The starting design is a 71-residue minibinder whose two helices lie against an acidic face of its target, an MmcQ/YjbR family DNA-binding protein. Every structure and binding effect here is computed, not measured.

Target: MADWYDVARIAAALPETDEQTPRTWRVRKKRIAWERPLRKADLAALGADAPTGDILGVRVSDEGVKLALVADDPAVYFTTPHFDGYPIVLIRLAAIEPDELEELVTEAWLTQAPATLVEKFLADVQ

Starting binder: NSSDIRKAIRKQKKLLKEIRKKIEEAEKRLKNGDGSSAAERRRIEAKLELLQRIYVRLAKILRRMLRELSQ

Structure prediction before any mutation:
Amino acid sequence: MADWYDVARIAAALPETDEQTPRTWRVRKKRIAWERPLRKADLAALGADAPTGDILGVRVSDEGVKLALVADDPAVYFTTPHFDGYPIVLIRLAAIEPDELEELVTEAWLTQAPATLVEKFLADVQ
Amino acid sequence: NSSDIRKAIRKQKKLLKEIRKKIEEAEKRLKNGDGSSAAERRRIEAKLELLQRIYVRLAKILRRMLRELSQ
Repeated sequence: MADWYDVARIAAALPETDEQTPRTWRVRKKRIAWERPLRKADLAALGADAPTGDILGVRVSDEGVKLALVADDPAVYFTTPHFDGYPIVLIRLAAIEPDELEELVTEAWLTQAPATLVEKFLADVQ
Repeated sequence: NSSDIRKAIRKQKKLLKEIRKKIEEAEKRLKNGDGSSAAERRRIEAKLELLQRIYVRLAKILRRMLRELSQ
């Protein structure tokens, strides 16, 4: 089970990633992960099935990836009509394991970081 | 739609190829040695393990997308 400390710890290990706004993480200026509570319209759209607890928004490489994640693990991943067409998936933070959270946030970083920084990260195993 | 998922599939394949290449390069470097300390080797191995977990995860997502395209 993961919490906001886990998100911060994982993000701190990623090059040039900061939290200048509380619970919003960016590589350089690109947002990769952030606290995203459900809004009135989201609650109305989801109805009785609306998740409770802490919700993390995470950038993915493409909307197709979002749809695959939601289809394969709806206990962890979900979306709302607000995000239709956007490469952003919502996560029930308490439902995701810390190792999976690390993978997800690192994947977001890999897709948003400048190509030269990604190359250095992937090559820098020493 | 199917054109969107084809784009996602192409992006996913490209990323998997890049990650696999870097994993293989790093595995070679660890085997060849360079006078690295035990602590440095453990750090590098932890990063490789993370990259391998990401590779497996992205491959699973790719298989899902391929299944959806064939339906």

Helix 2 makes most of the contacts. Its R53, R57 and R64 pair with target carboxylates, while L50, I54, L58 and I61 pack along the surface. Helix 1 adds salt bridges from K11 and K22 to the target's D62 and E119.

The first mutant is K22M+A26K+R53E. Binder K22 pairs with target E119, A26 has no steady contact, and R53 bridges to target D99, E102 and E103. Predicted affinity decreases. M22 packs on target L110, V118 and L122, and K26 hydrogen-bonds to the L122 backbone, but both original sets of salt bridges are gone. E53 also faces target E103, a plausible source of repulsion.

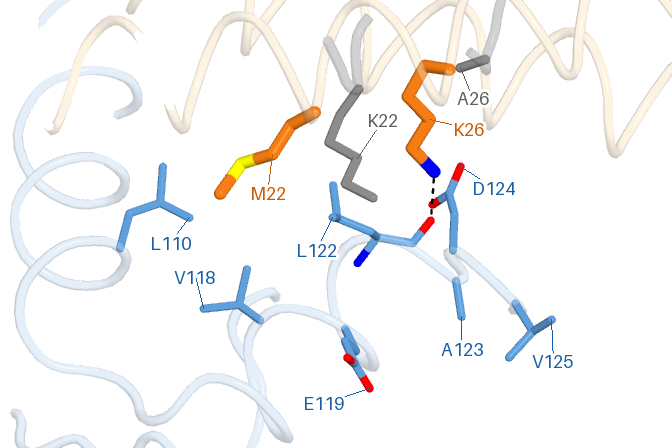
K22M and A26K near target L110, V118, E119 and L122, with old side chains gray, new ones orange and target residues blue. Throughout, dashed lines are the polar contacts of just the one model drawn; some don't hold up in repeat predictions, and the text doesn't count them.

I61V shortens a side chain that rests on target V65 and L69. The predicted effect is strongly negative. Valine keeps V65 but loses L69, suggesting that this hydrophobic patch needs the full reach of isoleucine.

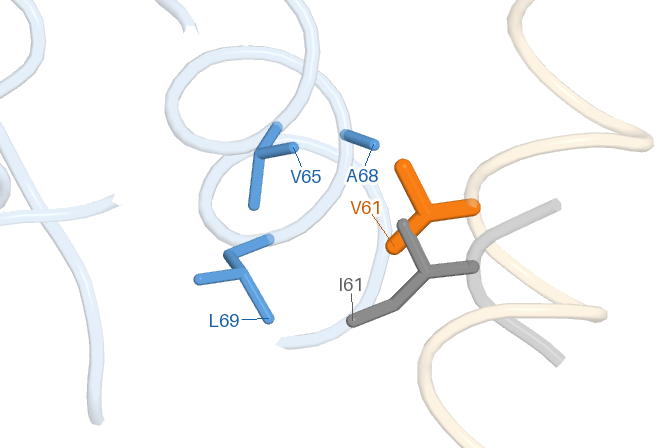
I61V beside target V65, A68 and L69.

K22M+I54Y+R57N changes the E119 partner and two central residues. Binder I54 packs on target E103, T106 and E107; R57 bridges to target E100 and E107 and hydrogen-bonds to Y77. Predicted affinity is much lower. The model cannot place this mutant reliably, so crowding by tyrosine and loss of the arginine's charge remain guesses.

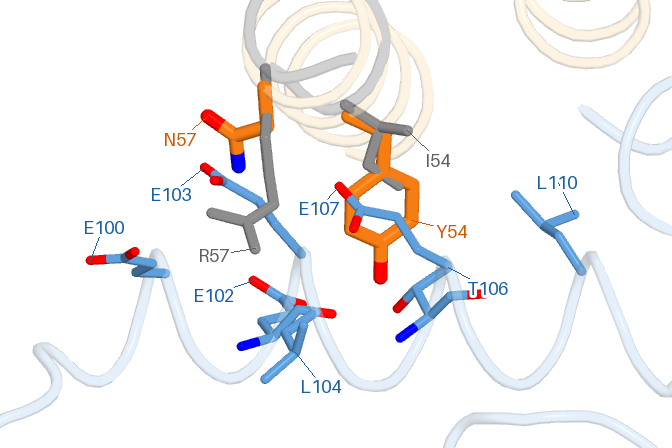
R57N and I54Y, laid onto the earlier pose, near target E100, E103, T106 and E107.

In K22Q+R43K+R64H, the outgoing K22 pairs with target E119, R43 grazes the target's C-terminus, and R64 pairs with target D72. The combination is expected to hurt badly. Q22 lies on target L122 and A123, K43 has no stable partner, and H64 keeps only target A68. The lost salt bridges, including binder K11's, may contribute, as may I61 slipping off target L69.

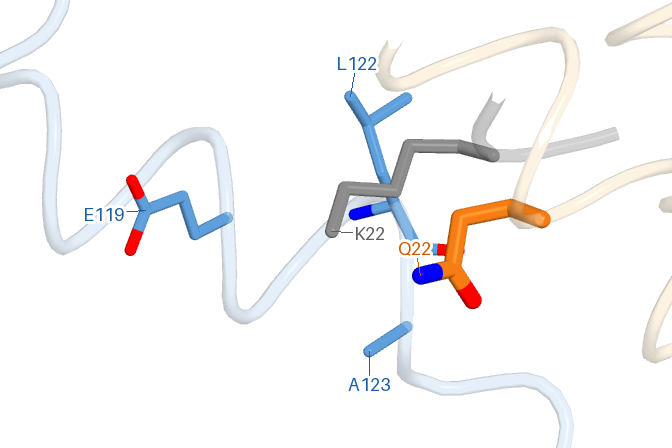
K22Q with target E119, L122 and A123.

K11E+I54V+R57M replaces the lysine paired with target D62, along with central I54 and R57 on the target's E103–E107 stretch. Predicted affinity decreases sharply. E11 disengages and V54 loses target E107. M57 preserves the arginine's packing but none of its polar bonds, hinting that shape alone is insufficient there.

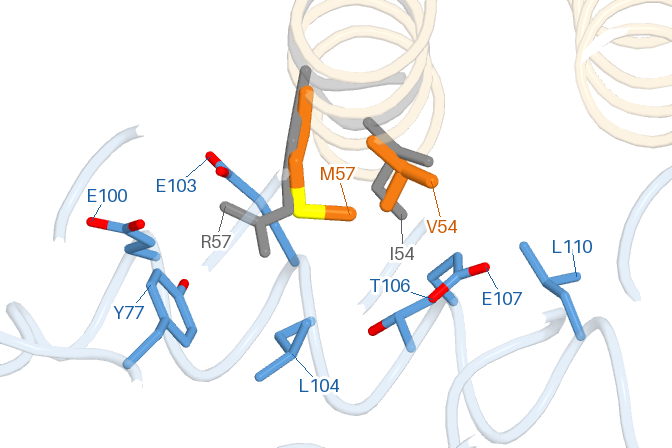
R57M and I54V near target Y77, E100, E103, T106 and E107.

A8R+R53N+R57N alters an alanine against target D62 and both arginines in the acidic cluster around target E103. The predicted effect is large and negative. The binder shifts, with R8 bridging to D62 and the asparagines hydrogen-bonding to target E103 and E107. Short neutral amides seem poor replacements for arginines that each engage several carboxylates.

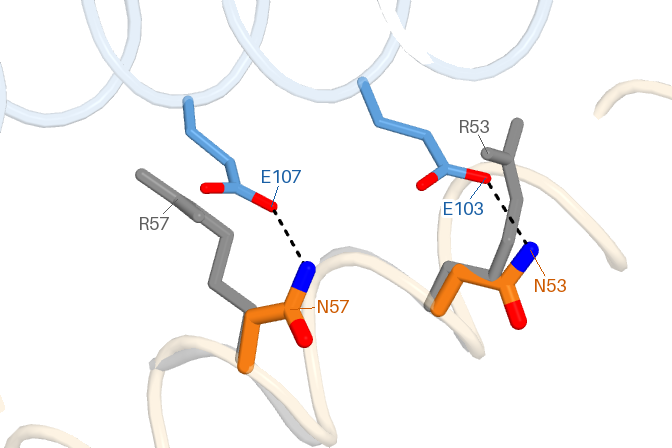
R57N and R53N by target E103 and E107, with the old binder laid onto the new pose.

A8S+L15F+R64H revisits A8, against target D62, and R64, paired with target D72; L15 has no steady contact. Predicted affinity increases, and this becomes the parent sequence. S8 hydrogen-bonds to D62, F15 packs on target L110 and T111, and binder M65 settles onto target G64 and V65. The added packing and hydrogen bond plausibly outweigh the salt bridge that H64 gives up, though no substitution can be credited individually.

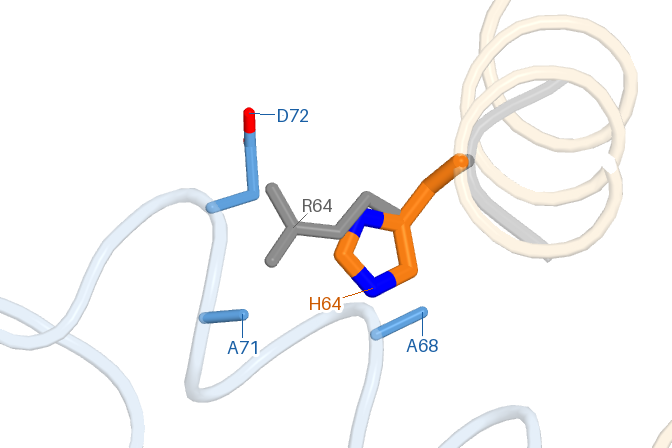
R64H next to target A68, A71 and D72.

E24D shortens a helix 1 residue with no regular target contact. Predicted affinity is essentially unchanged, and the parent sequence stays. Aspartate is equally uninvolved, although binder K11 loses its bridge to target D62.

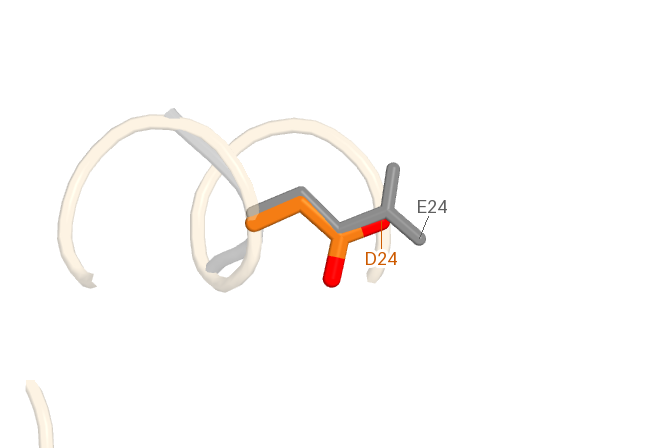
E24D, with no target residue close enough to draw.

Next is R29Y+I44V+R53E. Binder R29 touches target Q126, I44 touches V125, and R53 pairs with target E102 and E103. Predicted affinity is far lower. Y29 loses contact, V44 keeps V125, and E53 again puts a negative charge beside E103. That reversal is the likeliest culprit, though it is never tested alone.

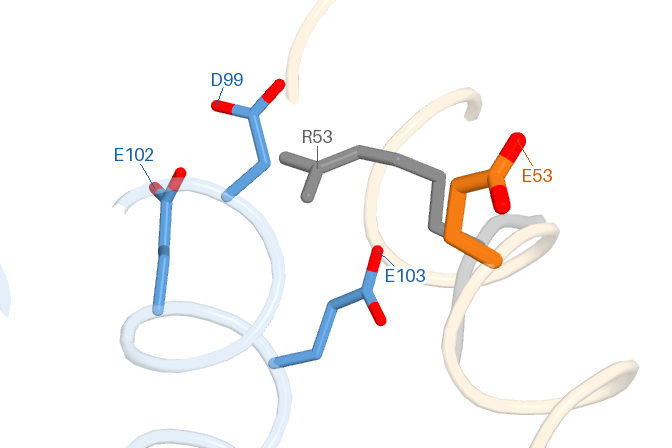
R53E among target D99, E102 and E103.

E40R reverses the charge of a helix 2 residue that has no lasting contact. The substitution is expected to help, and it joins the parent sequence. R40 hydrogen-bonds to the backbone of target A123 and packs on D124, apparently gaining a hold on the target's tail while removing an acid from its vicinity.

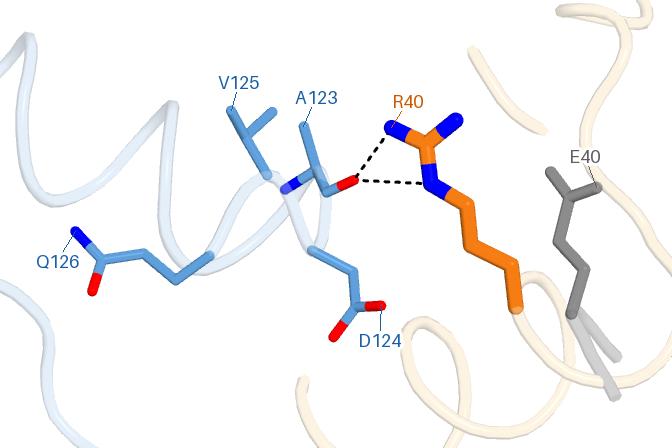
E40R near target A123, D124, V125 and Q126.

E25I removes a binder carboxylate lying close to target E119. The predicted effect is neutral, so it is not kept. I25 finds no partner and binder K22 loses its bridge to E119, perhaps offsetting any relief from repulsion.

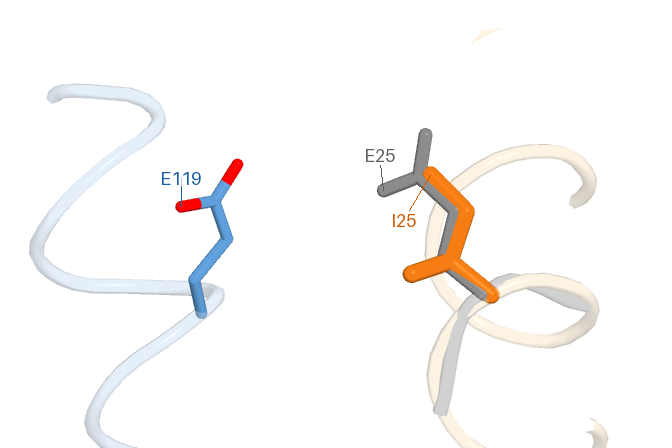
E25I and target E119.

R29M replaces an arginine that now just brushes target E119, L122 and A123. Predicted affinity hardly moves, leaving the parent sequence in place. M29 packs on L122 and A123, but the bridge from binder K22 disappears again, possibly an even trade.

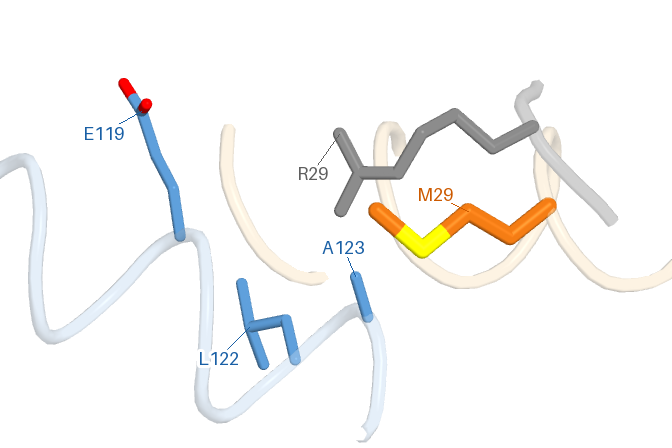
R29M alongside target E119, L122 and A123.

A26S+R57L+K60R changes A26, now on target L122; R57, bonded to target Y77, E100 and E107; and K60, paired with target D72. Predicted affinity is lower. S26 makes only glancing contact, L57 packs on target E103 and L104, and R60 bridges to both D72 and E100. Recovering E100 from another position does not seem to compensate for what is lost.

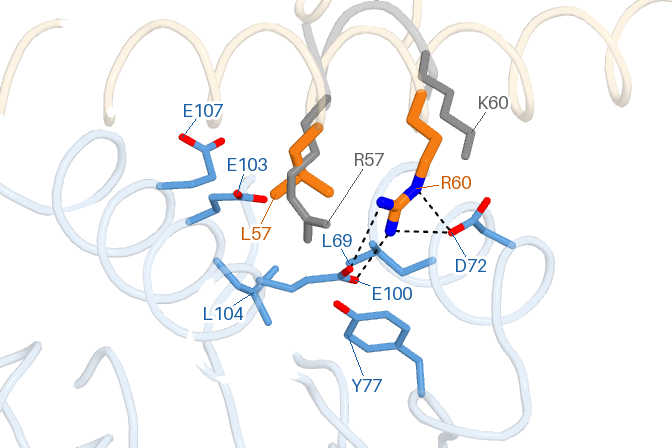
R57L and K60R near target D72, Y77, E100, L104 and E107.

With K22Q+R40H+R41K, the starting points are K22 on target A115, V118 and E119, R40 on target A123 and D124, and an unengaged R41. The predicted effect is negative. Q22 moves to target L122, H40 touches Q126, and K41 stays free. Losing the lysine's packing and salt bridge, or the backbone bond from position 40, could explain it.

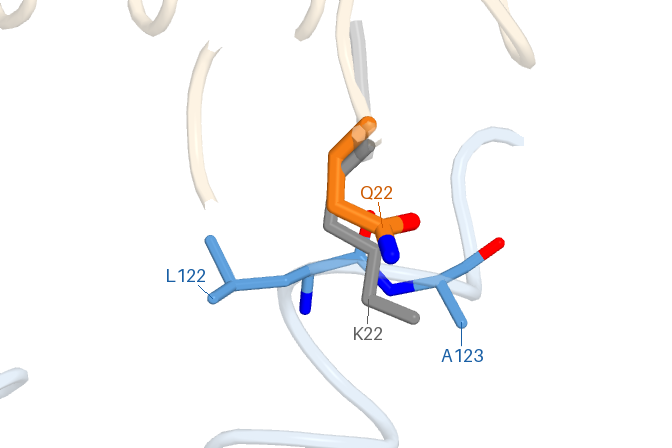
K22Q by target L122 and A123, with the old binder laid onto the new pose.

S8L+R40I+R43K swaps the serine bonded to target D62, the arginine bonded to target A123, and R43, which now bridges to target D124. It is expected to hurt considerably. L8 merely packs on D62, while I40 and K43 scarcely reach the target's tail. Binder R57 also loses target Y77 and E100, so the cost probably spreads across the interface.

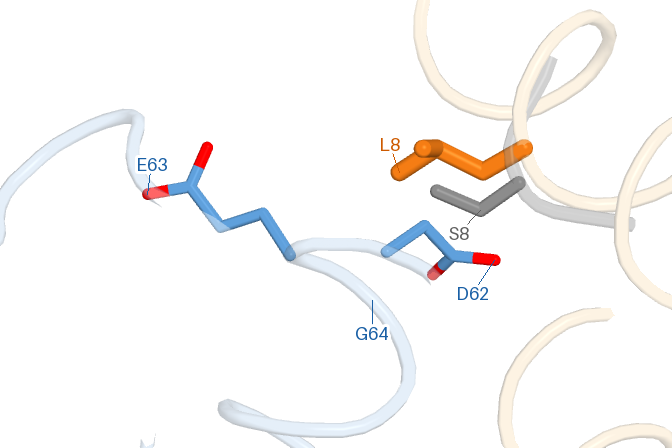
S8L near target D62, E63 and G64.

R43A by itself removes the side chain that packs and pairs with target D124. Predicted affinity decreases. Alanine touches target V125 instead, suggesting that the D124 interaction is worth keeping.

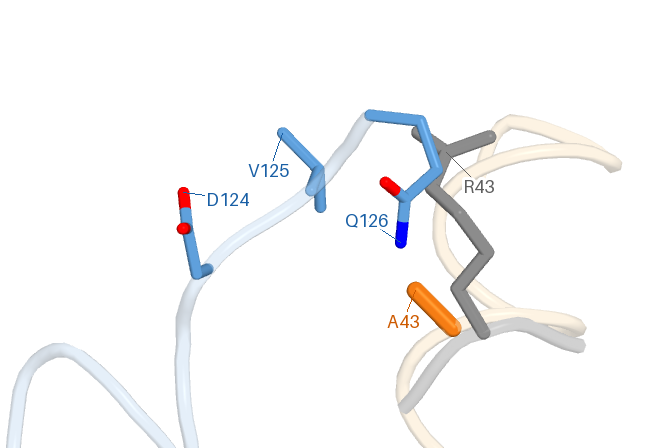
R43A with target D124, V125 and Q126.

R40H alone tests the residue on target A123 and D124. Predicted affinity is about the same, and the parent sequence retains arginine. Histidine preserves both the backbone hydrogen bond and the packing, so a full positive charge appears unnecessary. This shifts suspicion for the K22Q+R40H+R41K result toward K22Q, although H40 sits differently there.

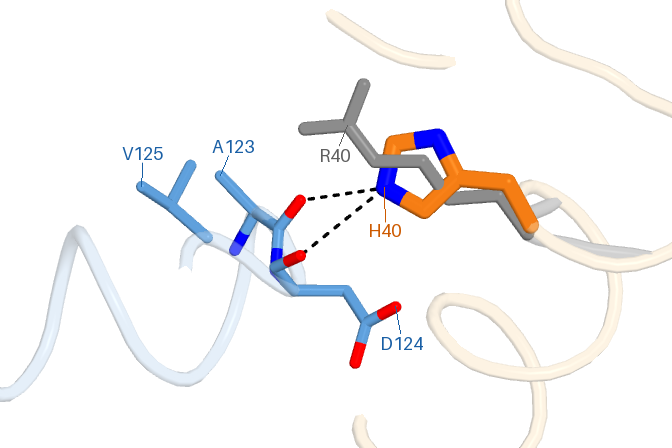
R40H beside target A123, D124 and V125.

R43F puts an aromatic ring in place of the arginine paired with target D124. The predicted effect is negative. Phenylalanine still packs on D124 but cannot form the salt bridge. Taken with the alanine result, this points to charge rather than bulk.

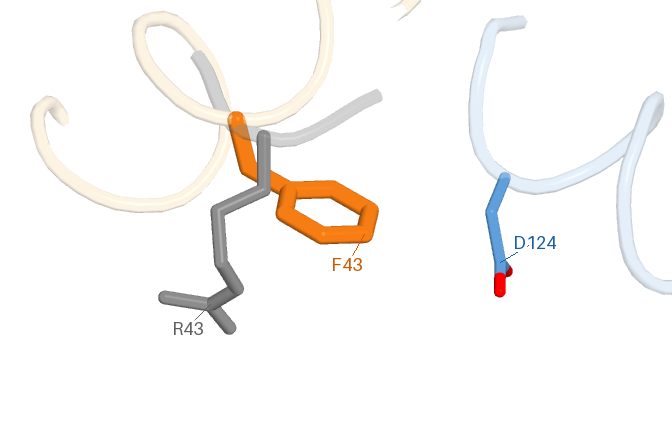
R43F against target D124.

The best design is therefore A8S+L15F+E40R+R64H, with a confidently modelled interface and a much higher predicted affinity than the start.

Final binder: NSSDIRKSIRKQKKFLKEIRKKIEEAEKRLKNGDGSSAARRRRIEAKLELLQRIYVRLAKILRHMLRELSQ

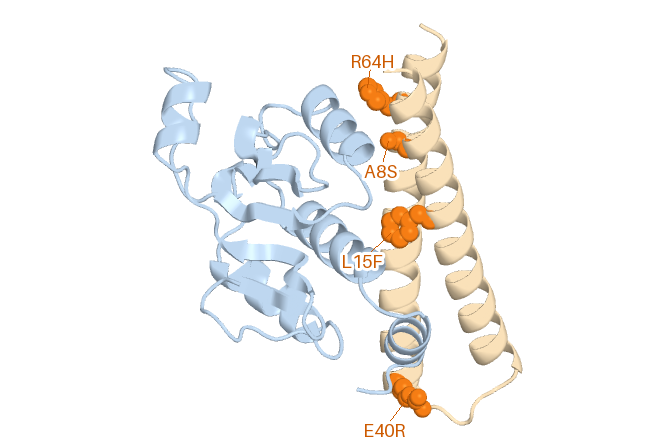
The final complex, with the target pale blue, the binder pale orange and side chains that differ from the start as orange spheres.

The predictions favor long, basic side chains facing this target's acids: binder R53 at target E102 and E103, R57 at E100, E107 and Y77, and R43 at D124. They also favor retaining binder K22 near target E119, though its salt bridge comes and goes in neutral mutants. Only for R43 do single substitutions support the case. Binder position 40 suits a hydrogen-bond donor, arginine or histidine, that reaches the target's A123 backbone.

Alongside these, the predictions favor well-fitted packing, most clearly binder I61 on target V65 and L69, and probably I54 on target T106 and E107. Binder F15 on target L110 and T111 and S8 at target D62 are favored as part of a group. They argue against shortening I61, putting an acid at binder position 53, or stripping the charge from 43 or 57, while the changes tried at 24, 25 and 29 on their own offer no predicted gain.